# A nanobody against a Halobacillus IDEAL domain

Our target is an IDEAL domain-containing protein from Halobacillus, and the sequence here may be just one domain of it.

Target: MNDQEKEKFDQLLSSLRKAKSMEETRFYFDLIQDYLNTLQIEKGSVYKRMNAEELMQFEILKQQMLAASDKKEVTYFEKQIHDLITRVNLSKT

The site is mostly helical, with aromatic and aliphatic side chains set among charged ones. We approach it with a nanobody of 123 residues.

Starting design: QVQLQESGGGLVQAGDSLRLSCAASGRTFGIPYMGWFRQAPGKEREFVAASGRKTFITDSVKGRFTISRNNAKNTVYLQMNSLKPEDTAVYYCVAFVFTTNRGTSPLLAYEYWGQGTQVTVSS

Predicted starting complex, target first:
């Protein structure tokens, strides 16, 4: 993910963090998934470079975030997802 | 660049229906999601609905509002039934676009916003 893509992705994460309802939160989460999948398919995204353990952790965190009962839990799991993506980007540059 | 044109707002009485439309023009290479936010006077912007791969609609209007899309026209609709005074707001159309500059590598995520259309529901 280059600097321009990261900037726009961080804006999406900010929108997710600021969401005021669970339905808005679910929407931005799905939008972020669509962006990452499109990036992976069309650009040979760094996310294709996740190993099996990283992919499994990413899927678990997504399910936990979708199952979250309040905004605090959503924010916690969003932070974990962001940290995972950051580690993958740094370790594979 | 994407431009959004809303229409269909107005003044109605409680219990009435309105249909909002929003057409996207410009560079519209697939628009993953189009949707609606609203902002009542003195309040923060509130998510209403979005349509794309899935449909999302906020709980306070579920059962009364329906979102739909015409992808051939890049147009999203918000059907608002059983309107209440609490629905009074400026309704903003939004489009979420993933675009690239042809011949470049970046895939950039953009939010495009319309100017808004006023919906006023009198009791």
């Amino acid at each position: 993910m280059n600097d321009q893509e990261k900037e726009k992705f961080d804006q999406l994460l900010s929108s997710l963090r600021k969401a005021k309802s669970m339905e808005e939160t679910r929407f931005y989460f799905d939008l972020i998934q669509d962006y990452l999948n499109t990036l992976q398919i069309e650009k040979g995204s760094v996310y294709k470079r996740m190993n099996a353990e990283e992919l499994m952790q990413f899927e678990i965190l997504k399910q936990q975030m979708l199952a979250a009962s309040d905004k605090k839990e959503v924010t916690y799991f969003e932070k974990q997802i962001h940290d995972l993506i950051t580690r993958v980007n740094l370790s594979k540059t | 660049q994407v431009q959004l044109q809303e229409s269909g707002g107005g003044l109605v009485q409680a219990g009435d229906s309105l249909r909002l439309s929003c057409a996207a023009s410009g560079r519209t290479f697939g628009i993953p999601y189009m949707g609606w936010f609203r902002q009542a006077p003195g309040k923060e912007r509130e998510f209403v609905a979005a349509s794309g791969r899935k449909t999302f609609i906020t709980d306070s209007v579920k059962g009364r509002f329906t979102i739909s899309r015409n992808n051939a026209k890049n147009t999203v609709y918000l059907q608002m039934n059983s309107l209440k005074p609490e629905d009074t707001a400026v309704y903003y159309c939004v489009a979420f676009v993933f675009t690239t500059n042809r011949g470049t590598s970046p895939l950039l995520a953009y939010e495009y916003w319309g100017q808004g259309t006023q919906v006023t529901v009198s009791s």

All structures and outcomes here come from computation, and no affinity has been measured. Numbering runs sequentially along each chain, without an antibody scheme. Each variant is built on the best design so far, the current lead, and compared with it.

## The aromatic rings of CDR1 and CDR3

We begin by changing the binder's Tyr33 to Phe and Phe96 to Asp. Tyr33 rests on target Phe27 and hydrogen-bonds to Asp30, while Phe96 lies against target Phe27, Tyr28 and Leu31. The variant is less likely to bind, by the model, and finds no reliable pose. Burying a charge in that hydrophobic patch is probably costly, but the lost hydroxyl may matter too.

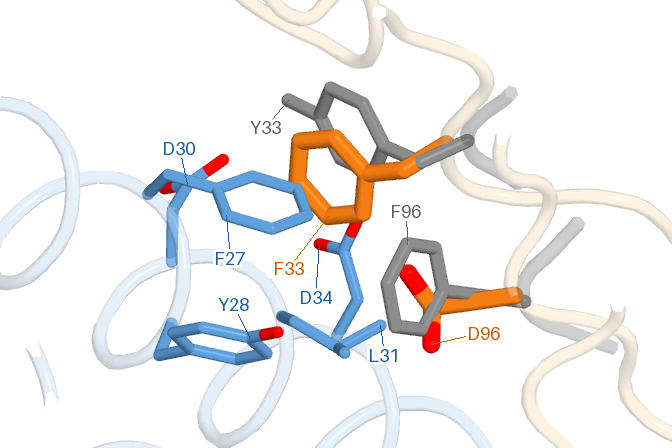
Tyr33 to Phe and Phe96 to Asp near target Phe27, Tyr28, Asp30 and Leu31, with old side chains gray, new ones orange and target residues blue. These views use one predicted model apiece and draw its polar contacts as dashes; the text goes by what most predictions agree on, which may be fewer bonds.

Now take Phe98 to Gly, at a CDR3 ring that covers target Leu31, Asp34, Tyr35 and Thr38. Predicted affinity decreases, and again the placement is uncertain. Glycine presumably leaves that surface bare and loosens the loop.

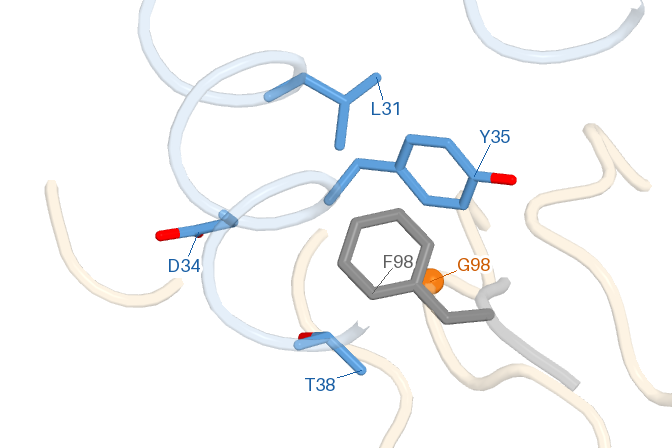
Phe98 to Gly, with target Leu31, Asp34, Tyr35 and Thr38.

## CDR2, with excursions into CDR3

The binder's Ala50 sits against target Phe27, and we change Ala50 to Pro. This comes out behind in the prediction, with no dependable pose. Proline lacks a backbone NH and restricts the chain, so it may distort the start of CDR2.

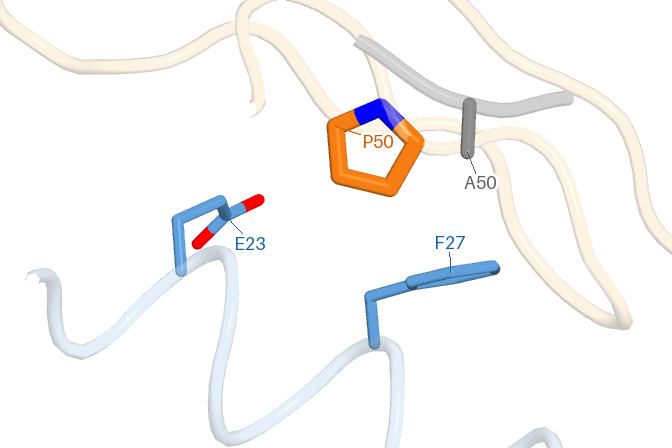
Ala50 to Pro, laid onto the earlier design's pose, with target Glu23 and Phe27.

At the same position we try Ala50 to Leu, along with Glu111 to Gln in CDR3, where the glutamate only grazes target Ser15 and Tyr28. Predicted binding is about the same. Leu50 still meets Phe27 and Gln111 brushes Ser15, but framework Phe47 and Phe37 lose touch with target Phe27 and Tyr28, respectively. There seems to be room for leucine, without a net gain.

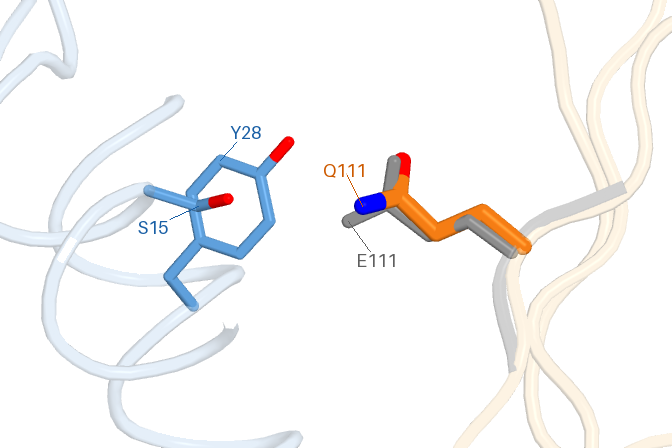
Glu111 to Gln, with target Ser15 and Tyr28.

Next comes Ile57 to Tyr, at a residue whose backbone hydrogen-bonds to target Glu23. The prediction hardly moves. Tyrosine keeps the bond, as we might expect of a main-chain contact.

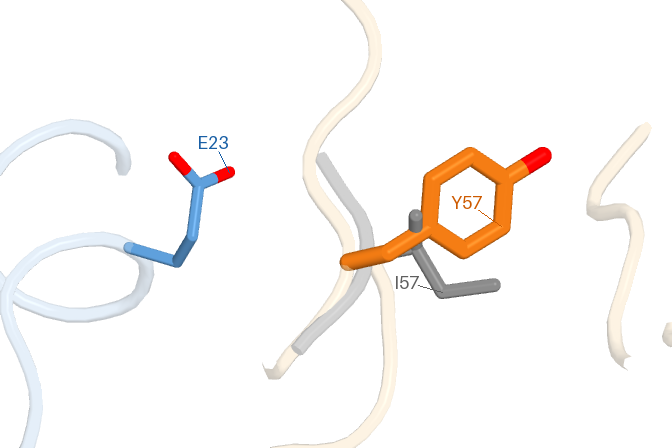
Ile57 to Tyr, with target Glu23.

Here we pair Phe56 to Tyr with Phe98 to Ile. Phe56 lies across target Glu23, Arg26, Phe27 and Asp30, and Phe98 spans the stretch from Leu31 to Thr38. Together they are expected to reduce affinity. Tyr56 hydrogen-bonds to Asp30 but leaves Glu23, and the binder's Tyr33 shifts its bonding to the Asp30 backbone and Asp34. Ile98 falls short of Leu31. Either change could be responsible.

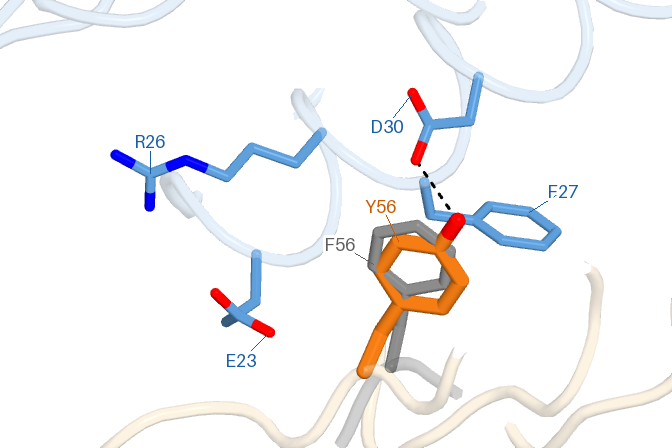
Phe56 to Tyr, with target Glu23, Arg26, Phe27 and Asp30.

In CDR3, we change Thr100 to Asp, where threonine makes only glancing contact with target Lys43. The variant comes out level in the prediction. Asp100 lands near the similarly charged target Glu42, and the binder's Arg53 loses its salt bridge to Asp34. Neither shows a net cost; perhaps solvent softens the repulsion at this edge.

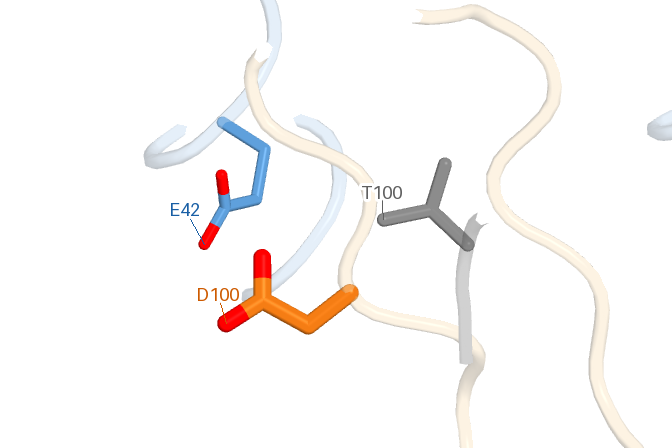
Thr100 to Asp, with the old binder laid onto the new pose beside target Glu42.

We return to the backbone bond with target Glu23 and try Ile57 to Asn. Predicted binding is weaker. The bond survives, so the contacts offer no clear explanation. Since tyrosine is tolerated, a larger, more hydrophobic side chain may help support the nanobody's own structure here.

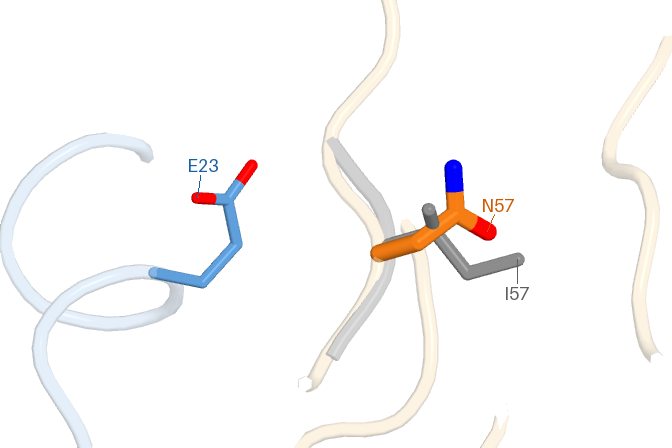
Ile57 to Asn, with target Glu23.

## CDR3 and the first two target helices

The binder's Tyr110 leans on target Lys8, and the change is Tyr110 to Asn. Predicted affinity increases, making this the current lead. Asn110 hydrogen-bonds to Lys8, and a compact amide plausibly suits the lysine's charged tip better than a ring does.

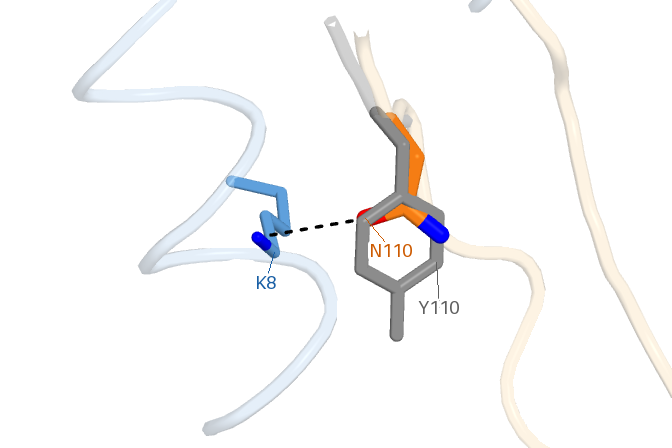
Tyr110 to Asn, with target Lys8.

Then we try Phe98 to Trp, again over target Leu31, Asp34, Tyr35 and Thr38. This comes out ahead in the prediction and is carried forward with Asn110. Tryptophan keeps all that packing and adds a hydrogen bond to Thr38. Its broad ring and NH group seem well matched to a partly polar surface.

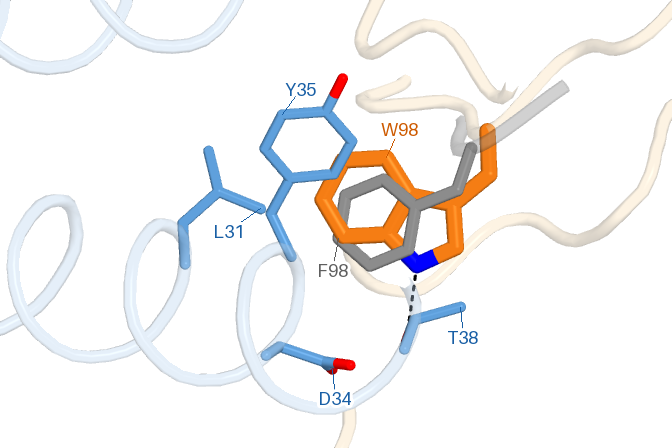
Phe98 to Trp, with target Leu31, Asp34, Tyr35 and Thr38.

## Around target Asp30 and Asp34

Now Phe56 to Tyr is made alone, on the ring that covers target Glu23, Arg26, Phe27 and Asp30. The variant is less likely to bind, by the model. Tyr56 gives up Glu23 and bonds to Asp30, while the binder's Tyr33 switches from Asp30 to Asp34. The added hydroxyl appears to compete for a partner already in use.

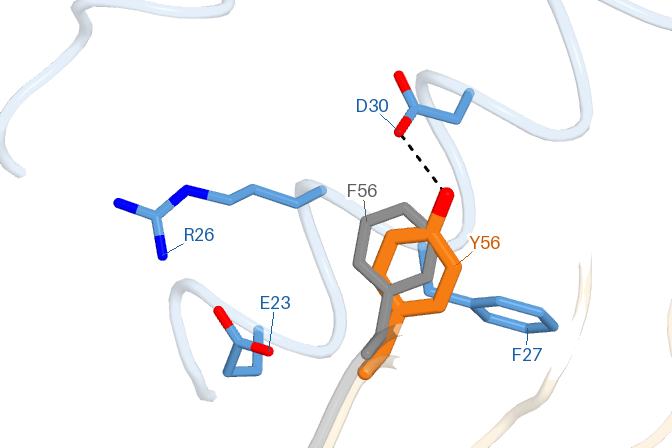
Phe56 to Tyr, with target Glu23, Arg26, Phe27 and Asp30.

In CDR1 we change Pro32 to Arg, where proline just skims target Leu31 and Asp34. Predicted affinity is essentially unchanged, so proline stays. Arg32 forms a salt bridge with Asp34, but the binder's Leu107 loses its backbone bond to Tyr35, and Leu108 slips off Gln4 and Glu5. Gains and losses may cancel.

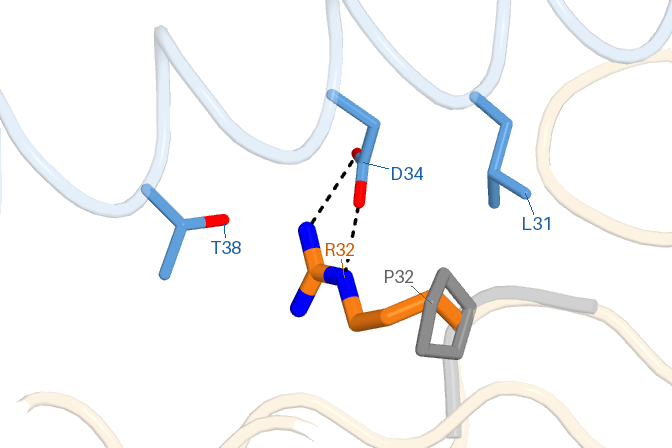
Pro32 to Arg, with target Leu31, Asp34 and Thr38.

## The CDR3 loop and the CDR2 face

Consider Leu108 to Lys, at a binder residue nestled against target Gln4, Glu5 and Lys8. The change is expected to reduce affinity. Lys108 finds no lasting contact, and the hydrogen bonds from binder Leu107 to Tyr35 and Asn110 to Lys8 disappear. Leucine probably holds the loop against the carbon stems of these polar residues, whereas lysine prefers water and may be repelled by Lys8.

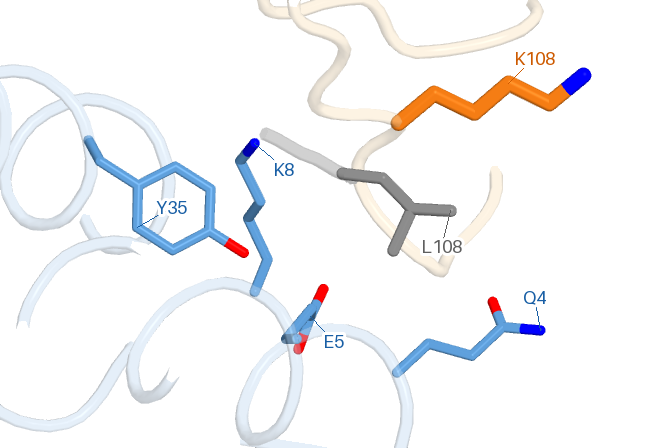
Leu108 to Lys, with target Gln4, Glu5, Lys8 and Tyr35.

We next combine Lys54 to Arg with Trp98 to Ile. Lys54 forms a salt bridge with target Asp30, and Trp98 covers Leu31 through Thr38, bonding to the threonine. Predicted binding is far weaker. Arg54 turns to Glu23, close to the positive target Arg26, while Ile98 loses both Leu31 and the hydrogen bond. Both look unfavorable, though we cannot divide the cost between them.

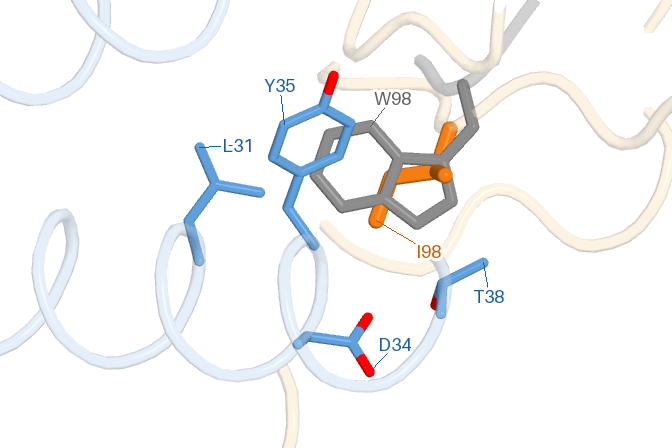
Trp98 to Ile, with target Leu31, Asp34, Tyr35 and Thr38.

Another pair is Thr100 to Arg and Leu107 to Ile. Thr100 has no consistent target contact, while Leu107 rests on target Thr38 and Leu39 and bonds through its backbone to Glu5 and Tyr35. The variant is more likely to bind, by the model, and becomes the current lead. Arg100 forms a salt bridge with Glu42, despite Lys43 nearby. Ile107 keeps the backbone bonds and Thr38, trading Leu39 for Glu42 and Lys43. Charge pairing, repacking or both could explain the gain.

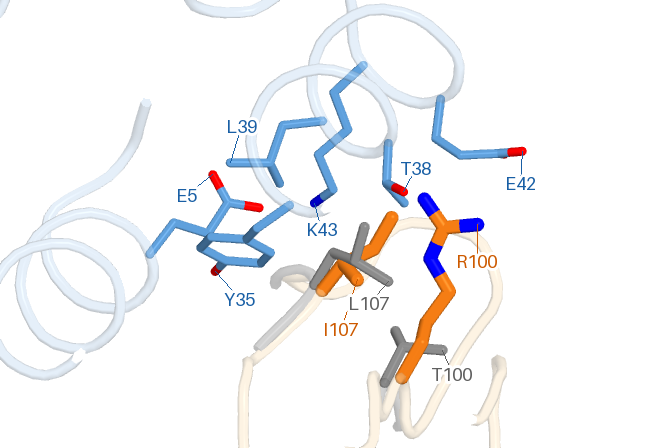
Leu107 to Ile and Thr100 to Arg, with target Glu5, Tyr35, Thr38, Leu39, Glu42 and Lys43.

On this background we revisit Phe56 to Tyr, with the ring still on target Glu23, Arg26, Phe27 and Asp30. It comes out behind in the prediction. Once more Tyr56 leaves Glu23 and bonds to Asp30, and the binder's Tyr33 loses its own bond there. The repetition strengthens the case for competition.

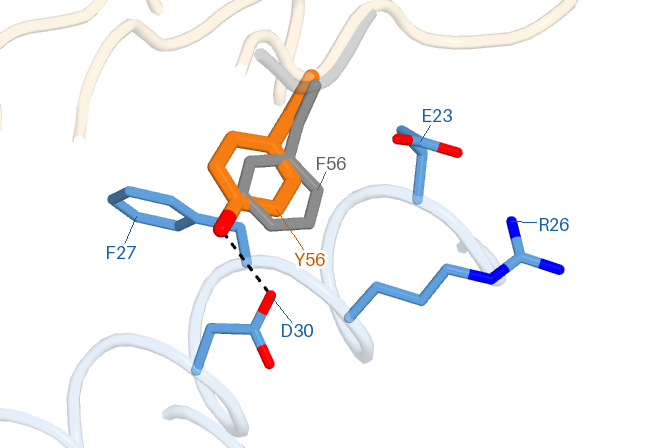
Phe56 to Tyr, with target Glu23, Arg26, Phe27 and Asp30.

## What this target wants

The best design carries Phe98 to Trp, Thr100 to Arg, Leu107 to Ile and Tyr110 to Asn, all in CDR3. It comes out far ahead of the start in the prediction, with moderate confidence in the modelled interface.

Final design: QVQLQESGGGLVQAGDSLRLSCAASGRTFGIPYMGWFRQAPGKEREFVAASGRKTFITDSVKGRFTISRNNAKNTVYLQMNSLKPEDTAVYYCVAFVWTRNRGTSPILANEYWGQGTQVTVSS

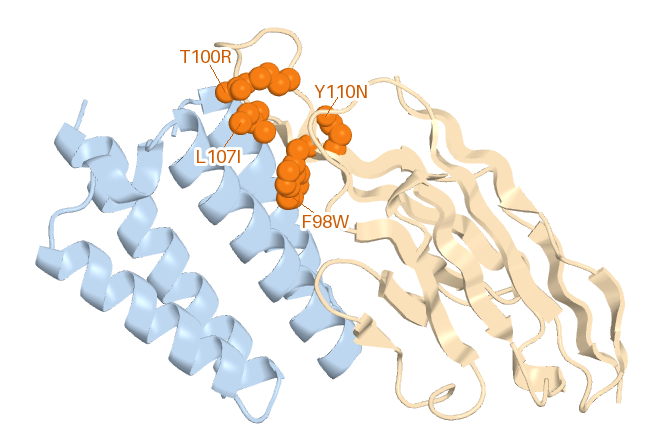
The whole final complex, target pale blue and binder pale orange, with side chains that differ from the start as orange spheres.

The predictions favor aromatic cover along the target helix from Glu23 to Thr38. The binder's Tyr33, Phe47, Phe56 and Phe96 gather around target Phe27, and position 98 does best with tryptophan, which reaches Leu31 while bonding to Thr38. Target Asp30 is served by binder Tyr33, Arg53 and Lys54.

Further along CDR3, they favor leucine at 108 and a small hydrogen-bonding partner for target Lys8 at 110. Arg100 and Ile107 are favored as a pair near target Glu42, with the backbone bonds of 107 intact.

They argue against proline at 50, tyrosine at 56, asparagine at 57, glycine at 98 and lysine at 108. Aspartate at 96, isoleucine at 98 and arginine at 54 are also suspect, though each appears only alongside another change. Above all, judge a new hydrogen bond or salt bridge together with the contacts it displaces.